Student: The starting design is a 72-residue minibinder with two helices joined by a loop. How does it sit on its target, a Pseudomonas tail assembly chaperone?

Target: MSYAVRNDGRGYRAVPSEAAIGADEWFSLELPPDPVVPLEQRVDAARVLRDGYLTTAAVRIAPLQDAVDLGSASAEDQALLALWKRYRVDLGRIEQQAGFPDDIDWPSEPVTNL

Starting design: NRRRRRRRRYAIRRLRLILYYLIYQFRRLIRKGREKGELGSPAFRQKLDQIVRDIRAVMERLKRLEEEEQQQ

Co-folded model of the target and the binder:
């Protein structure tokens, strides 16, 4: 797959060969790199994404914690609660990762076989 | 009213930023998985599925808001 990449940095398009490029384009055999996004915006996006994951975790944790508090949690409920709490803790620590915000090792959501 | 339209335009800009970041992270995840030979691992698949779900949700929300904006 070949590409015509705009000289002004505003995009690219797939082309069958170098003969198909326009005057204000250059030819590439590789997919051009991602557009530059300022650091501040990448940090903001990472934090927004984390906050969404935190909201999901809170929704999942609340009923499990209630079951524990009321003495009605099964062993599976308790195990799942621990996994969701670990997930939430790891989400809260993403800014401590050396790769933040560009190379974040996002924790995986707990999975259940129910 | 003007306050509802301003909130909608802000939400559109914010969602576009999130979408940009998610696509960037999706491409990075694929590149890293290919480099490490981990494309078939369950852990990699789980992370990939999560990003795809997030991209789809943002795209659907953005589409609805952009249609509402055009109706004004």
């Amino acid at each position: 797959m070949s590409y015509a990449v705009r000289n002004d940095g505003r995009g690219y398009r797939a082309v069958p060969s170098e003969a198909a490029i326009g005057a204000d384009e250059w030819f590439s055999l590789e997919l051009p790199p991602d557009p530059v996004v300022p650091l501040e915006q990448r940090v903001d996006a990472a934090r927004v994404l984390r906050d969404g994951y935190l909201t999901t975790a809170a929704v999942r944790i609340a009923p499990l914690q209630d079951a524990v508090d009321l003495g009605s949690a099964s062993a599976e409920d308790q195990a799942l609660l621990a996994l969701w709490k670990r997930y939430r803790v790891d989400l809260g620590r993403i800014e401590q990762q050396a790769g933040f915000p560009d190379d974040i090792d996002w924790p995986s959501e707990p999975v259940t076989n129910l | 009213n003007r306050r509802r339209r301003r909130r909608r335009r802000y939400a559109i800009r914010r969602l576009r930023l999130i979408l940009y970041y998610l696509i960037y992270q999706f491409r990075r995840l694929i590149r890293k998985g290919r480099e490490k030979g981990e494309l078939g691992s369950p852990a990699f698949r789980q992370k990939l599925d999560q990003i795809v779900r997030d991209i789809r949700a943002v795209m659907e929300r953005l589409k609805r808001l952009e249609e509402e904006e055009q109706q004004q």

Tutor: It has no reliably predicted placement. All structures and binding outcomes here come from computation, not measurement. Each step alters the best binder so far, called the parent.

Student: Would L22Y with K47Y be a step backward?

Tutor: Yes, predicted binding worsens. These tyrosines, one on each helix, leave the placement uncertain, so no contacts explain the decline.

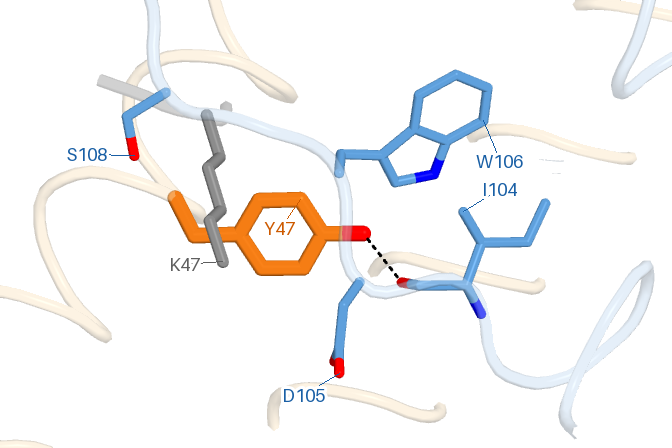
K47Y near target I104, D105 and W106, with the old side chain gray, the new one orange and target residues blue. Dashes in these pictures mark polar contacts in a single prediction; the text follows the consensus of the predictions, so the two can differ.

Student: Is the Q25V, A43K variant a poorer binder than the parent?

Tutor: No, it is predicted to bind far better, and becomes the parent. A defined pose appears, with V25 on helix 1 against target D102 and K43 on helix 2 grazing target D105. Valine may fit compactly while lysine complements this acidic loop, but their contributions cannot be separated.

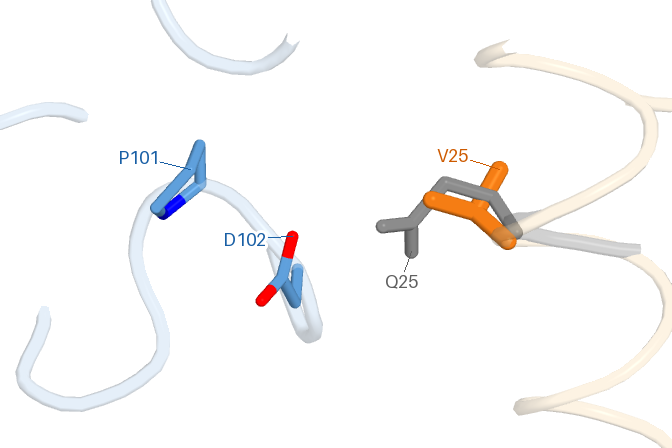
Q25V near target P101 and D102, with the old binder overlaid on the new pose.

Student: Are Y24W and Q46Y together favourable or unfavourable for binding?

Tutor: Strongly unfavourable in the prediction. Binder W24 meets target R42 and D102 as the tyrosine does, and position 46 still skims target S108. However, the pose shifts, bringing binder L17 against target Q41 and D44. The larger ring may fit awkwardly, though the contacts alone do not explain the loss.

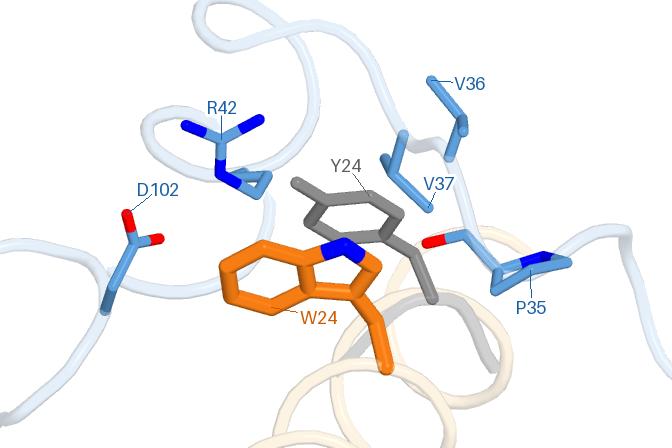
Y24W near target V37, R42 and D102.

Student: How would you characterise the impact of Y24N and I55M on the bound state?

Tutor: The modelled bound state is greatly destabilised, leaving no dependable pose. Binder I55 has no lasting target contact in the parent, so suspicion falls on position 24, where asparagine may be too small to replace a ring lying against target R42 and D102.

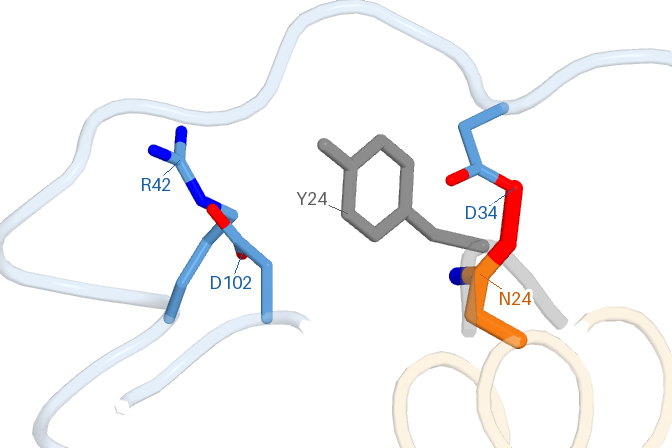
Y24N near target D34, R42 and D102.

Student: True or false: the Y24Q, R34W variant binds less tightly than the parent.

Tutor: True, it is expected to bind far less tightly. Again the placement becomes uncertain. Glutamine reaches farther than asparagine but also lacks tyrosine's flat surface. Binder R34 makes no stable target contact, though its replacement could contribute too.

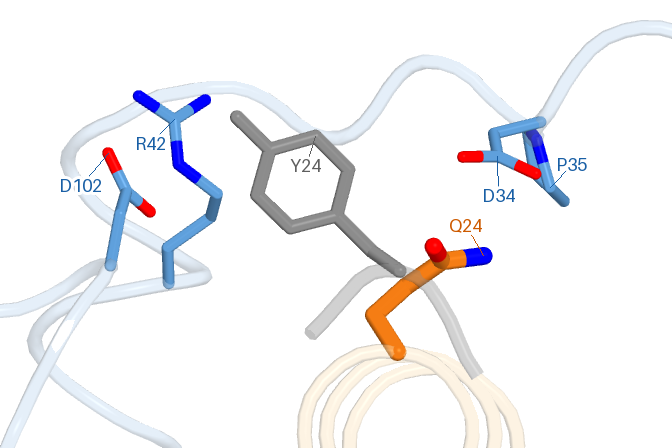
Y24Q near target D34, P35, R42 and D102.

Student: Would I23W, Y24N and M59F set the binder back?

Tutor: Yes, computed binding worsens sharply, and no clear pose survives. In the parent, I23 only brushes target L31 and M59 lies off the interface. Aromatic side chains there apparently cannot compensate for losing Y24.

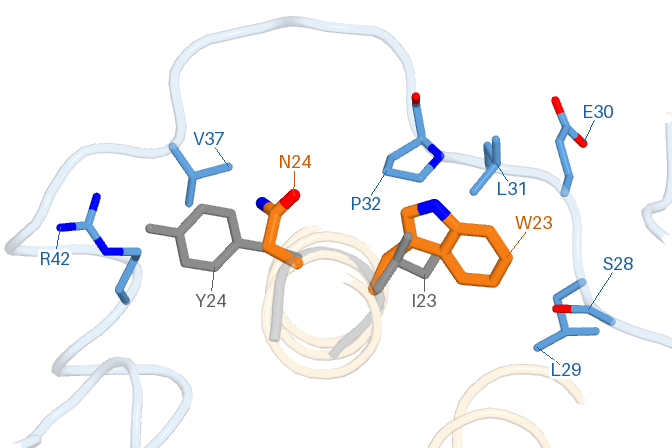
I23W and Y24N overlaid on the earlier pose, near target L31, P32, V37 and R42.

Student: Does combining Y20P and Q50H make a poorer binder?

Tutor: No, a better one by prediction, and both carry forward. On helix 2, Q50 hardly reaches target Y53, whereas H50 hydrogen-bonds to it and rests against target W106. Histidine's polar ring suits both jobs. Binder P20 grazes target V37, where Y20 has no steady contact. Binder L17 also gains packing with target D44 and A45, while binder R28 loses its salt bridge to target D103. Proline might bend helix 1 usefully, but neither substitution is tested alone.

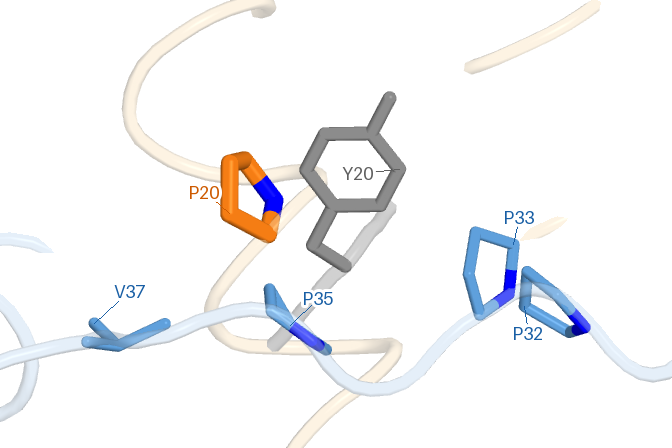
Y20P near target P32, P33, P35 and V37.

Student: State whether P20V with Y24I is favourable or unfavourable.

Tutor: Unfavourable for predicted binding. Position 20 still skims target V37, but I24 trades the tyrosine's partners, target R42 and D102, for D34, P35 and V37. Binder L17 loses its packing too. Helix 2 gains contacts with target S108 and Y53, apparently too little to offset those losses.

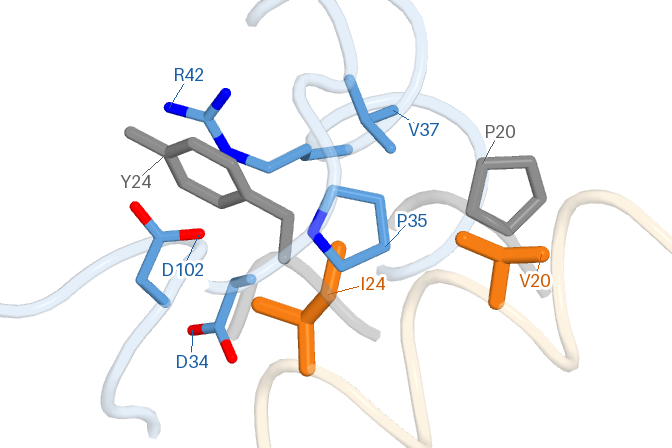
Y24I and P20V near target D34, P35, V37, R42 and D102.

Student: What do L17F and I18E do to the bound state?

Tutor: Its computed stability is about the same, so the parent stays. Although the pose shifts, binder F17 keeps leucine's contacts with target D44 and A45. Binder E18 retains target V48 but loses L49. This patch seems to tolerate some variation, unless the two effects cancel.

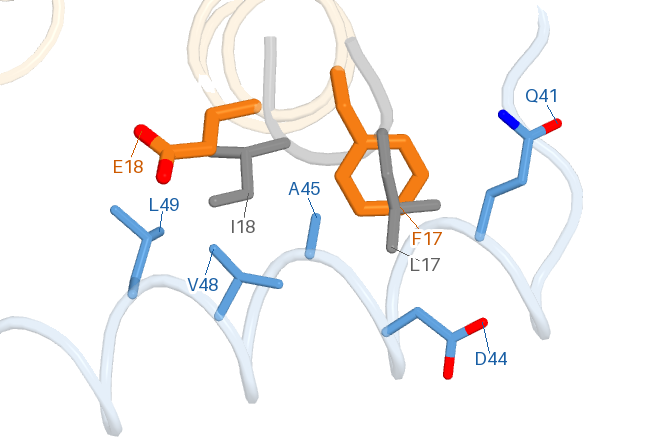
L17F and I18E near target D44, A45, V48 and L49.

Student: True or false: R28N with K47R loosens binding.

Tutor: True, according to the prediction. Binder K47 forms salt bridges with target D103 and D105, whereas R47 keeps only the D103 bridge and adds a hydrogen bond to the target's I104 backbone. The shorter N28 barely reaches target D102, which R28 lies against. Poorer charge pairing with this acidic loop is a plausible cause.

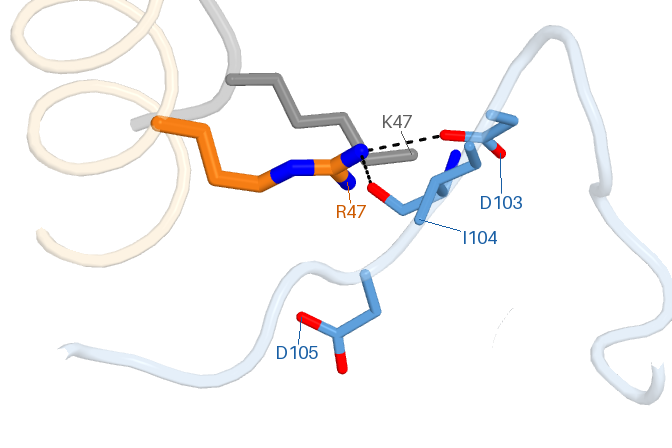
K47R near target D103, I104 and D105.

Student: Would Y21R, Y24V and R56Y be a step backward?

Tutor: Yes, a large one for predicted binding. Binder Y21 nestles against target R42, A45, A46 and L49 and hydrogen-bonds to the backbone of target P101, linking a helix and a loop. Neither R21 nor V24 holds a target contact. The binder adopts a different pose, with Y56 on target L49, probably because both original tyrosines are gone.

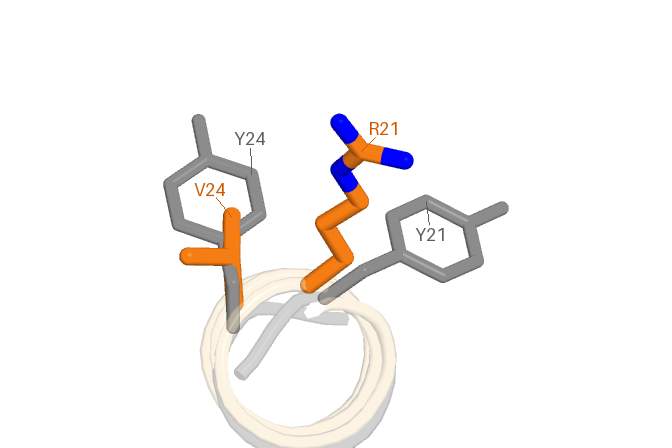
Y21R and Y24V, with the old binder overlaid on the new pose.

Student: Is the L17A, Y21I, L39I variant a poorer binder than the parent?

Tutor: Yes, it is modelled as much poorer. In a shifted pose, binder I21 touches target V37, Q41, R42 and A45, but has no hydroxyl to bond with P101. Binder A17 loses leucine's packing, and loop position 39 stays off the interface. New contacts elsewhere apparently cannot replace what the larger side chains at 17 and 21 provide.

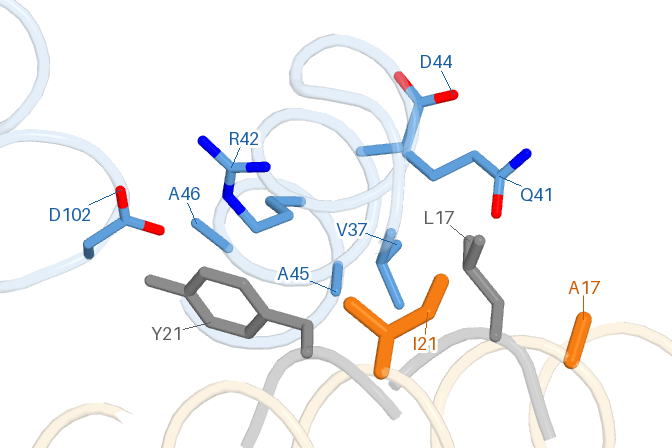
Y21I and L17A near target Q41, R42, D44 and A45.

Student: Is P20F with K47F favourable or unfavourable?

Tutor: Highly unfavourable, as computed. Binder F47 lies against target D105 but cannot form lysine's salt bridges. Binder F20 reaches target G11 and Y12, and the pose shifts. Although binder R28 regains its bridge to target D103, the lost charge or the shift may outweigh it.

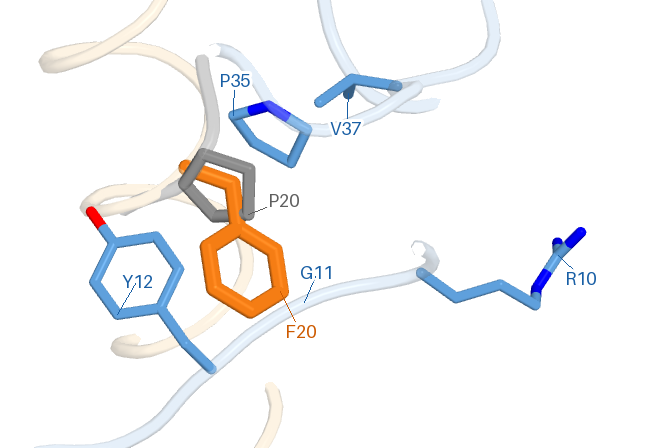
P20F near target G11, Y12 and V37, with the old binder overlaid on the new pose.

Student: How do R4E, I18V and I55M affect the bound state?

Tutor: It is predicted to be stabilised, and this variant becomes the parent. Binder V18 keeps target V48 and L49 and adds A45, so a smaller hydrophobic side chain may let the helices settle together. Binder Y24 gains packing with target V37, as does binder V25 with target D102. Positions 4 and 55 have no persistent target contact before or after, but could help indirectly.

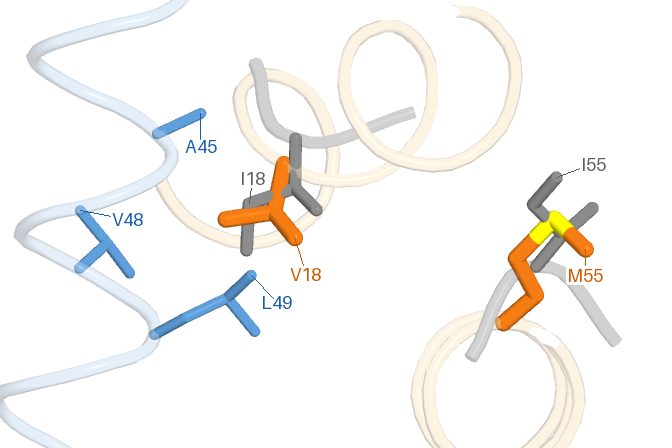
I18V and I55M, shown with target A45, V48 and L49.

Student: True or false: the Q46R, K63D variant binds less tightly.

Tutor: False; predicted binding is roughly equal, and the parent stays. Binder D63 forms a salt bridge with target R10 that lysine cannot, while position 46 remains unengaged and binder Y24 loses target V37. An added salt bridge need not bring a net gain, perhaps because water already satisfies those charges well.

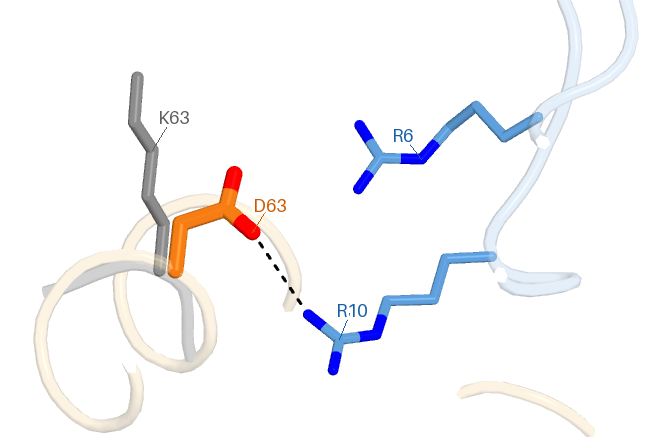
K63D near target R6 and R10, with the old binder overlaid on the new pose.

Student: Would R14Y, L17Y and P20Y set this binder back?

Tutor: Yes, modelled binding worsens. Binder Y14 keeps arginine's contact with target V48, and position 20 still brushes target V37. But Y17 only grazes target A45, where leucine fits against Q41, D44 and A45, and binder H50 loses its hydrogen bond to target Y53. The added rings may disturb how both helices sit.

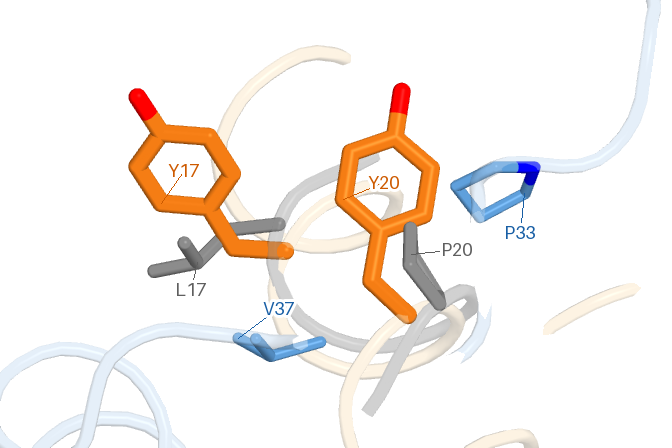
L17Y and P20Y with target P33 and V37, the old binder overlaid on the new pose.

Student: Which design is best overall?

Tutor: The one carrying R4E, I18V, Y20P, Q25V, A43K, Q50H and I55M. It is predicted to bind far better than the start, with a confidently modelled interface.

Final design: NRRERRRRRYAIRRLRLVLPYLIYVFRRLIRKGREKGELGSPKFRQKLDHIVRDMRAVMERLKRLEEEEQQQ

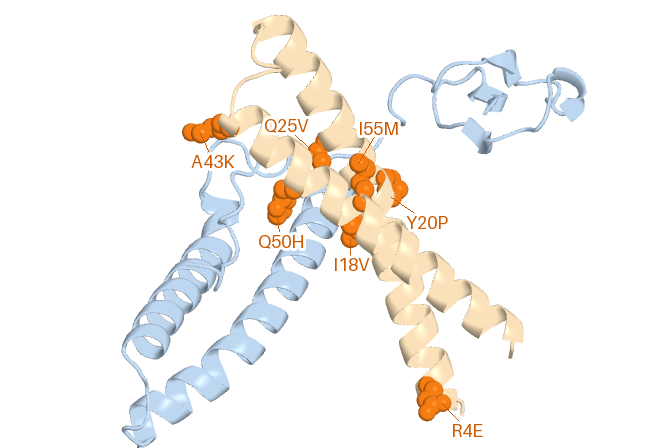
The final complex, with the target pale blue, the binder pale orange and side chains that differ from the start as orange spheres.

Student: What does this target want from a binder?

Tutor: The predictions favour tyrosines at binder positions 21 and 24, spanning the target helix around R42 and the loop at P101 and D102. Beside them, they favour modest hydrophobic side chains: L17 and V18 against that helix, and V25 against target D102.

Polar contacts surround this core. Binder R27 and R31 pair with target D34, and binder K47 with target D103. Binder H50 and D54 hydrogen-bond to target Y53, with the histidine also resting on target W106.

The predictions argue against replacing either tyrosine, exchanging lysine 47, or crowding positions 14, 17 and 20 with rings together. Because these substitutions always come in combinations, blame on any single residue remains an inference.